Engineer: What is the starting design, and how does it sit on the target? These are the sequences.

Target, a response regulator transcription factor from Alistipes: MTTNDCIILYVEDDEDIAELNIRWFDEQGYEMVYARTGAEAIGAFGKVAPDIVLLDIMLPDTTGFEVCKRMQEIDEDVPVIFLTSLSDSRNAIKGLQSGAYDYIRKDTDLPEIEMRLKAILARTGYNNVVRITDACYVDSRKMTIVVQDKAYKVGGRHIQLLKLLLQRKNHICERDFLTTKIWGDNLINADIYLNQSICTLRRILSADKRLKLKTFRNTGVILEIDR

Starting nanobody: EVKLVESGGGLVQPGGSLRLSCAASGFTFSDYSMAWYRQTPGKQRDLVADILLGGTIFYGDSVKGRFTISRDNTKNTVYLQMNSLKPEDTAVYYCTATNPRGPTRRERRESWGQGTQVTVSS

Structure prediction before any mutation:
Amino acid sequence: MTTNDCIILYVEDDEDIAELNIRWFDEQGYEMVYARTGAEAIGAFGKVAPDIVLLDIMLPDTTGFEVCKRMQEIDEDVPVIFLTSLSDSRNAIKGLQSGAYDYIRKDTDLPEIEMRLKAILARTGYNNVVRITDACYVDSRKMTIVVQDKAYKVGGRHIQLLKLLLQRKNHICERDFLTTKIWGDNLINADIYLNQSICTLRRILSADKRLKLKTFRNTGVILEIDR
Amino acid sequence: EVKLVESGGGLVQPGGSLRLSCAASGFTFSDYSMAWYRQTPGKQRDLVADILLGGTIFYGDSVKGRFTISRDNTKNTVYLQMNSLKPEDTAVYYCTATNPRGPTRRERRESWGQGTQVTVSS
């Protein structure tokens, strides 16, 4: 079984439990990305673009449900497995989320967790490749944008921005919407970072003449796709 | 730079006791999990004792009940109290450190000391 390309974002506040579980998954060949809090998890999610999230429901700063909600605002298709205590979590999961989620009791054997993780990936068809045109696509796992057979290495924030623009292709995305979605309310200089990210994406996308990334002063940004 | 220096090894008779120490420097000691491994010639390194960051302790099956791992965060030192020593405990003993809070596998990679020899013979 090859797992070297599978990135797992693992969110667990109990450091001893986390250390043991990370050792096990590291030995299986997964790329484990560890976060101890909801805030760390949301930050890591934007940078890494994991293939799947293993998410503790009870976190010191927030709940796993709120973390999942924030992640889904960035990527609505991300597969999430909730880690839960026995009784209260079943009802909470049914009341909050539907779709590709699974829930697993925290005392479940690690091989079973792995098998359920694999089953979710297979069932959901989750794909870190998002096609823009027949010659242009985003690969979140490799952190690249490919345009006309040329690959450009980018950061997770560039991928987030491009995905948001694609969701609203040919329509204006307001600047406040983009900065809030990508950086939240607590990052100083988000407008400067947005401008830098737009500049980078415009340069990369310019090789495909069907793609135009236009800026409207004080209003927003549009990704135009000409068929 | 992580630096680990083991001491306290030596020659001891069967049934005797030794206390190994590992002095740590170059990192925030309280952020690291510490362990002891041992190696006999021609064999792989075996886990002897592991003390995780939150205080959970594991022992290898062959040393349970005879060895005790402990740490002193004020002295940046981890200890291995070795009682009821047997000839099969003869090995080079290594101290290791890892940062379990490292977000990636590379950042969690173990650092190793140079080792200290323990010899148990009549």

Analyst: The structures and binding effects here all come from computation, not measurement. Numbering is sequential along each chain, without an antibody scheme. The binder sits on a largely acidic, helical patch. Its CDR1 loop reaches target Glu19, CDR2 gathers around target Asp16, and CDR3 stretches across to target Asp26 and the strand carrying Met32 and Tyr34.

Engineer: Binder Pro100 rests against target Glu19. What does Pro100Ile do?

Analyst: Computed binding is about unchanged, so the start remains the current lead. Isoleucine touches Glu19 too, apparently doing much the same job.

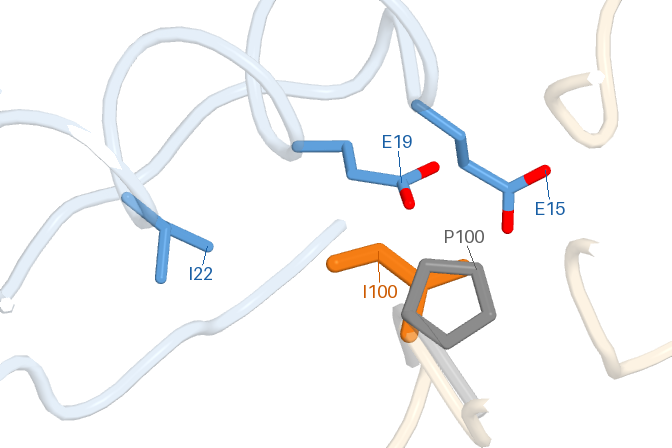
Pro100Ile near target Glu15, Glu19 and Ile22, with the old side chain gray, the new one orange and target residues blue. Only one of the repeated predictions is pictured each time, with dashes for its possible hydrogen bonds; only those that persist from model to model count as bonds in the text.

Engineer: What about Arg101Tyr with Arg108Lys? Binder Arg101 forms a salt bridge with target Glu15 and lies against Arg36. Binder Arg108 touches target Ile22, pairs with Asp26 and hydrogen-bonds to the Met32 backbone.

Analyst: That design scores below the current lead. It has no reliable pose, and the effects of the two swaps can't be separated.

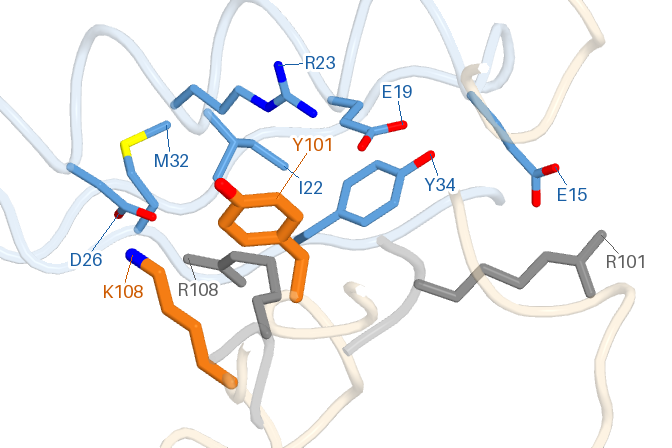
Arg101Tyr and Arg108Lys laid onto the earlier pose, near target Glu15, Ile22, Asp26 and Met32.

Engineer: Binder Gly55 hydrogen-bonds to target Asp16 through its backbone. How does Gly55Asn fare?

Analyst: It is predicted to bind more weakly. Its placement is uncertain, but the loop may need glycine's flexibility to curl around Asp16.

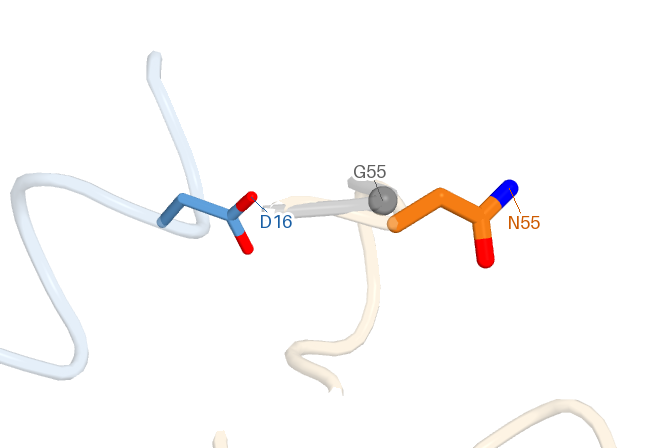
Gly55Asn beside target Asp16.

Engineer: And Arg108Tyr, replacing the arginine that meets target Ile22, Asp26 and Met32?

Analyst: Computed binding goes down, with no dependable pose. A rigid ring may be unable to copy arginine's reach past Ile22 to the Met32 backbone.

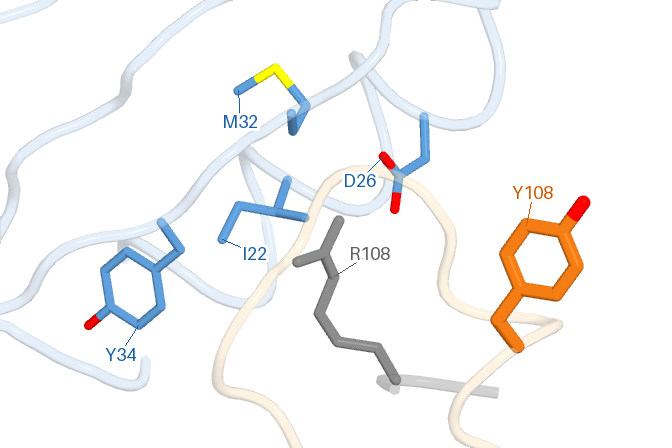
Arg108Tyr laid onto the earlier pose, near target Ile22, Asp26, Met32 and Tyr34.

Engineer: Binder Arg105 lies against target Asp26, forms a salt bridge with it and hydrogen-bonds to the Tyr30 backbone. What happens with Arg105Phe?

Analyst: The swap is predicted to be harmful. The geometry is unresolved, though a nonpolar ring is plausibly a poor neighbor for an aspartate.

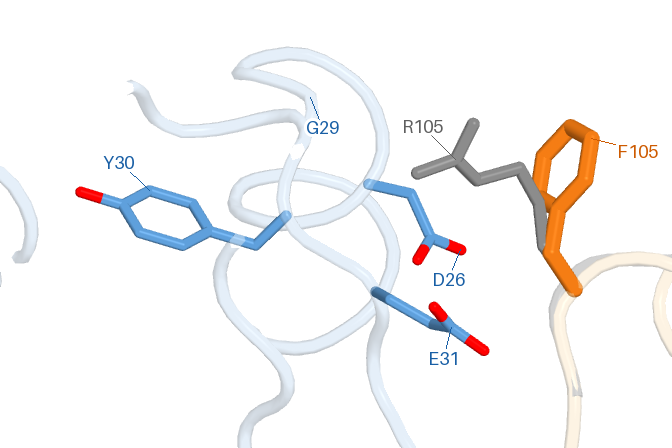
Arg105Phe near target Asp26, Gly29, Tyr30 and Glu31.

Engineer: What about Arg105Lys, at that same contact with target Asp26 and Tyr30?

Analyst: It is predicted to bind more tightly and becomes the current lead. Lysine still touches Asp26 but loses the salt bridge and hydrogen bond, so the contacts don't explain the gain. Keeping a positive charge near target acids may be what separates it from phenylalanine.

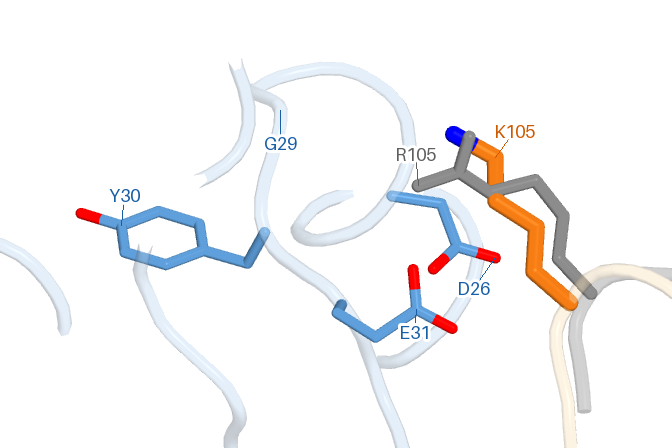
Arg105Lys near target Asp26, Gly29, Tyr30 and Glu31.

Engineer: With Lys105 carried forward, what does Ser33Tyr do? The binder's serine hydrogen-bonds to target Glu19.

Analyst: Computed binding goes down sharply. No trustworthy pose emerges, but tyrosine may be too bulky for a spot where serine's small hydroxyl fits.

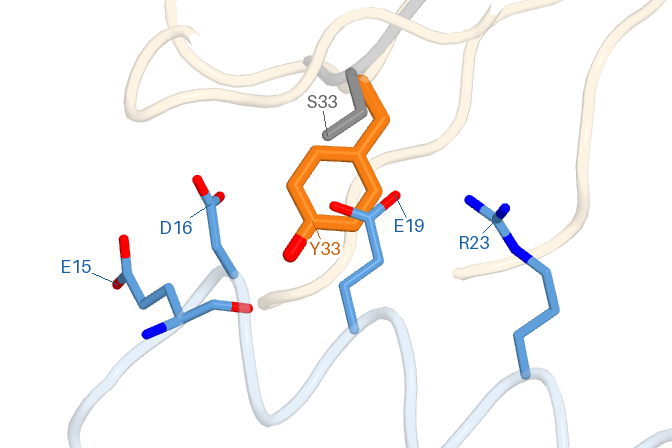
Ser33Tyr laid onto the earlier pose, near target Glu15, Asp16, Glu19 and Arg23.

Engineer: How does Arg108Tyr fare alongside Lys105? The arginine still contacts target Ile22, Asp26 and Met32.

Analyst: It scores far below the current lead and can't be placed reliably. Lys105 apparently doesn't compensate for what Arg108 supplies.

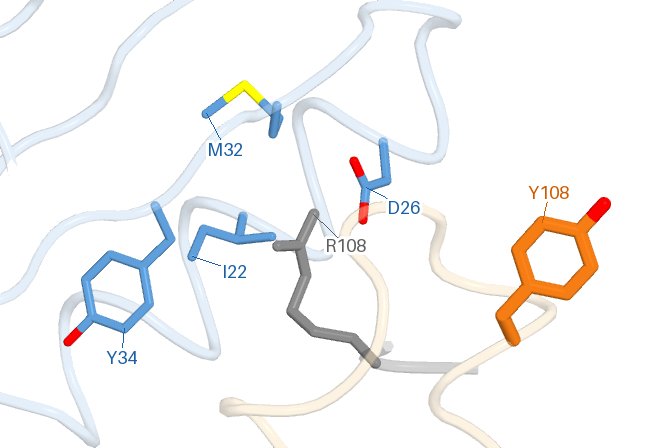
Arg108Tyr overlaid on the earlier pose, with target Ile22, Asp26, Met32 and Tyr34.

Engineer: Binder Pro103 shares a backbone-to-backbone hydrogen bond with target Tyr34. What about Pro103Met?

Analyst: Computed binding goes up, and Met103 joins Lys105 in the current lead. The backbone bond stays, while methionine settles against target Val33 and Ala44. Its long, flexible side chain probably covers nonpolar surface that proline can't reach.

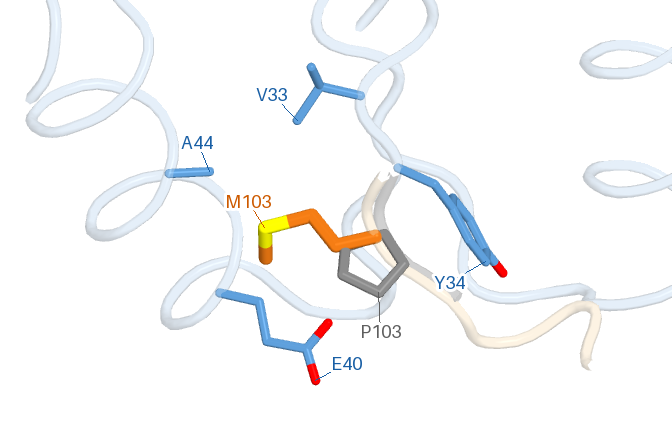
Pro103Met near target Val33, Tyr34, Glu40 and Ala44.

Engineer: In this design, binder Leu52 sits against target Asp16 and Leu20. How does Leu52His compare?

Analyst: It is predicted to bind much more weakly, and its contacts are uncertain. A polar ring likely matches Leu20 less well than leucine's hydrocarbon does.

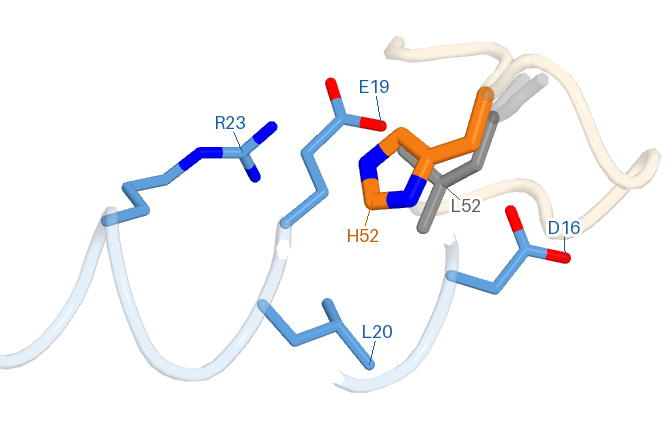
Leu52His near target Asp16, Glu19, Leu20 and Arg23.

Engineer: And Arg108Tyr with Met103 present, again at the contact with target Ile22, Asp26 and Met32?

Analyst: The swap is predicted to be very harmful, once more without a settled pose. Losses in three backgrounds suggest that tyrosine is a poor substitute at this position.

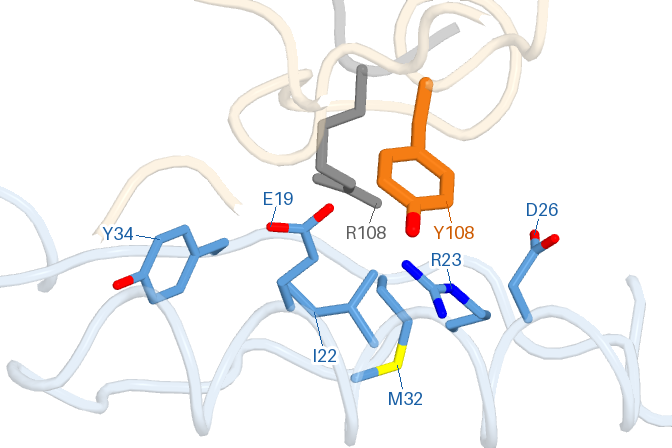
Arg108Tyr near target Ile22, Arg23, Asp26 and Met32.

Engineer: Binder Arg101 pairs with target Glu15 but also sits close to the positive Arg36. What does the neutral Arg101Asn do?

Analyst: That design scores far below the current lead. Asparagine hydrogen-bonds to Glu15 and touches Arg36, but the salt bridge is gone, as is binder Leu53's backbone bond to target Asp16. The attraction to Glu15 seems to outweigh any repulsion from Arg36.

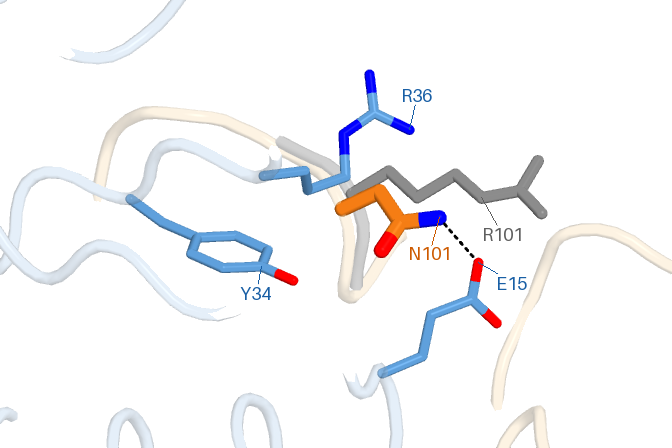
Arg101Asn near target Glu15, Tyr34 and Arg36.

Engineer: What does Pro100Ile do in the current lead, where the proline still rests on target Glu19?

Analyst: Here it is predicted to bind more weakly. Isoleucine keeps the contact, but binder Asp50 now sits near Glu19, acid beside acid. That repulsion could explain why a swap that looks harmless in the starting design carries a cost here.

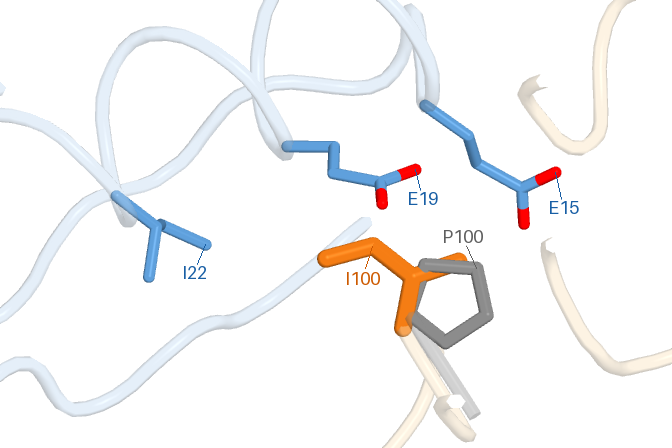
Pro100Ile near target Glu15, Glu19 and Ile22.

Engineer: What about Gly54Arg with Phe58Asn? Binder Gly54 makes a backbone hydrogen bond to target Asp16, and binder Phe58 leans on target Leu20.

Analyst: The pair is predicted to bind much more tightly, and both swaps enter the current lead. Arg54 keeps the backbone bond, lies along target Asp14 and Asp16, and forms a salt bridge with Glu15. Asn58 only grazes Leu20. Binder Leu53 gains contact with Glu15, while binder Arg108 loses its salt bridge to target Asp26. A positive charge amid those acids is a plausible cause of the gain, but neither swap appears alone, so the credit can't be assigned.

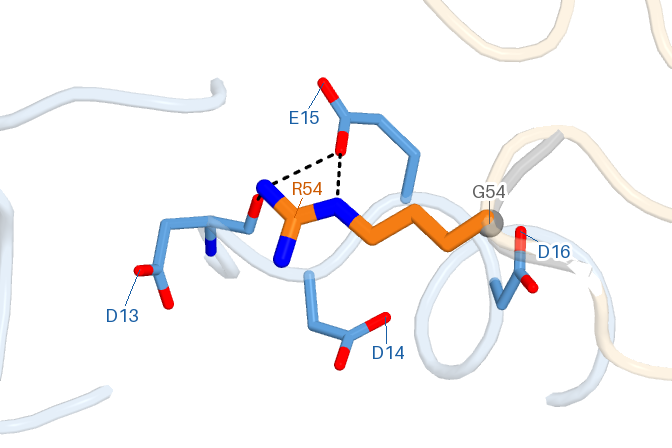
Gly54Arg near target Asp13, Asp14, Glu15 and Asp16, with the old binder laid onto the new pose.

Engineer: And Arg101Tyr by itself? That arginine still pairs with target Glu15 and touches Arg36.

Analyst: Computed binding goes down steeply. Tyrosine touches both residues but forms no salt bridge, and binder Pro100 loses contact with target Glu19. As with asparagine, contact without the charge appears insufficient.

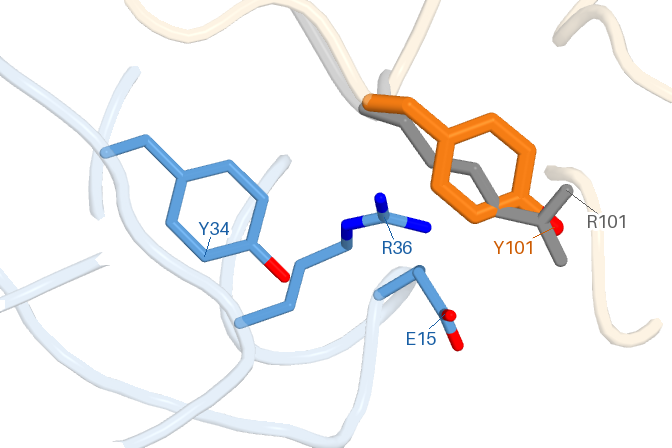
Arg101Tyr near target Glu15, Tyr34 and Arg36.

Engineer: How about Arg54Glu with Arg109Glu? Binder Arg54 engages target Asp14, Glu15 and Asp16, while binder Arg109 has no consistent target contact.

Analyst: Together they are predicted to be very harmful. Glu54 keeps its contacts with Asp16 but puts a negative charge beside Glu15, which binder Leu53 no longer touches. Glu109 finds no lasting partner, and binder Arg108 regains its salt bridge to target Asp26. Repulsion at position 54 is a likely cause, though Arg109Glu may contribute.

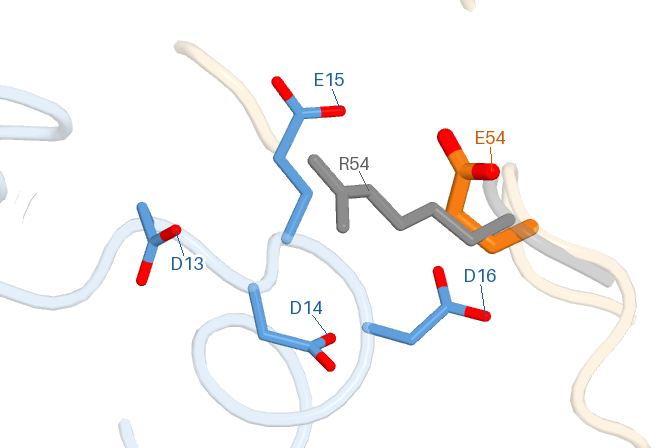
Arg54Glu near target Asp13, Asp14, Glu15 and Asp16.

Engineer: Which design comes out best overall?

Analyst: The one carrying Gly54Arg, Phe58Asn, Pro103Met and Arg105Lys. It scores far above the start in predicted binding, and its interface is modelled with confidence.

Its sequence is: EVKLVESGGGLVQPGGSLRLSCAASGFTFSDYSMAWYRQTPGKQRDLVADILLRGTINYGDSVKGRFTISRDNTKNTVYLQMNSLKPEDTAVYYCTATNPRGMTKRERRESWGQGTQVTVSS

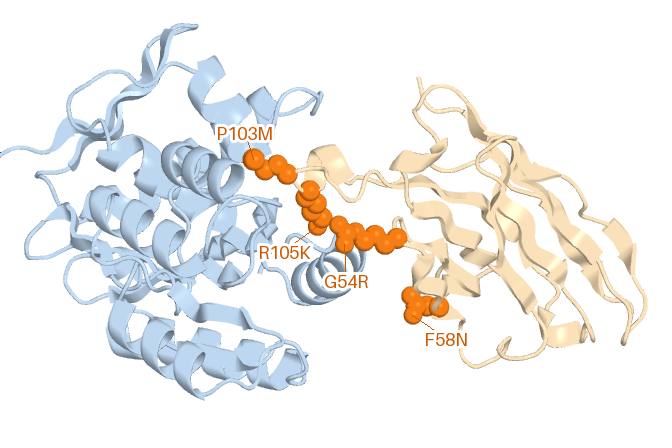
The whole final complex, with the target pale blue, the binder pale orange and side chains that differ from the start as orange spheres.

Engineer: So what does this target want from a binder?

Analyst: The predictions favor long, positive side chains facing the acidic stretch around target Glu15: arginine at binder position 101 and probably at 54, where the evidence comes only from paired swaps. They also favor nonpolar side chains on nonpolar surface, with binder Met103 on target Val33 and Ala44, and binder Leu52 on target Leu20. Binder Arg108 is worth keeping for its reach to target Ile22 and Met32, even without its salt bridge. Lysine is preferred at 105, though it has no clear contact in the best design.

Around these, the modelled interface keeps the CDR2 backbone bonded to target Asp16, binder Asp50 paired with target Arg23, and binder Ser33 and Pro100 on target Glu19. The predictions argue against tyrosine at 33 or 108, neutral replacements at 101, histidine at 52, asparagine in place of Gly55, phenylalanine at 105 and, probably, an acid at 54. Isoleucine at 100 is at best harmless.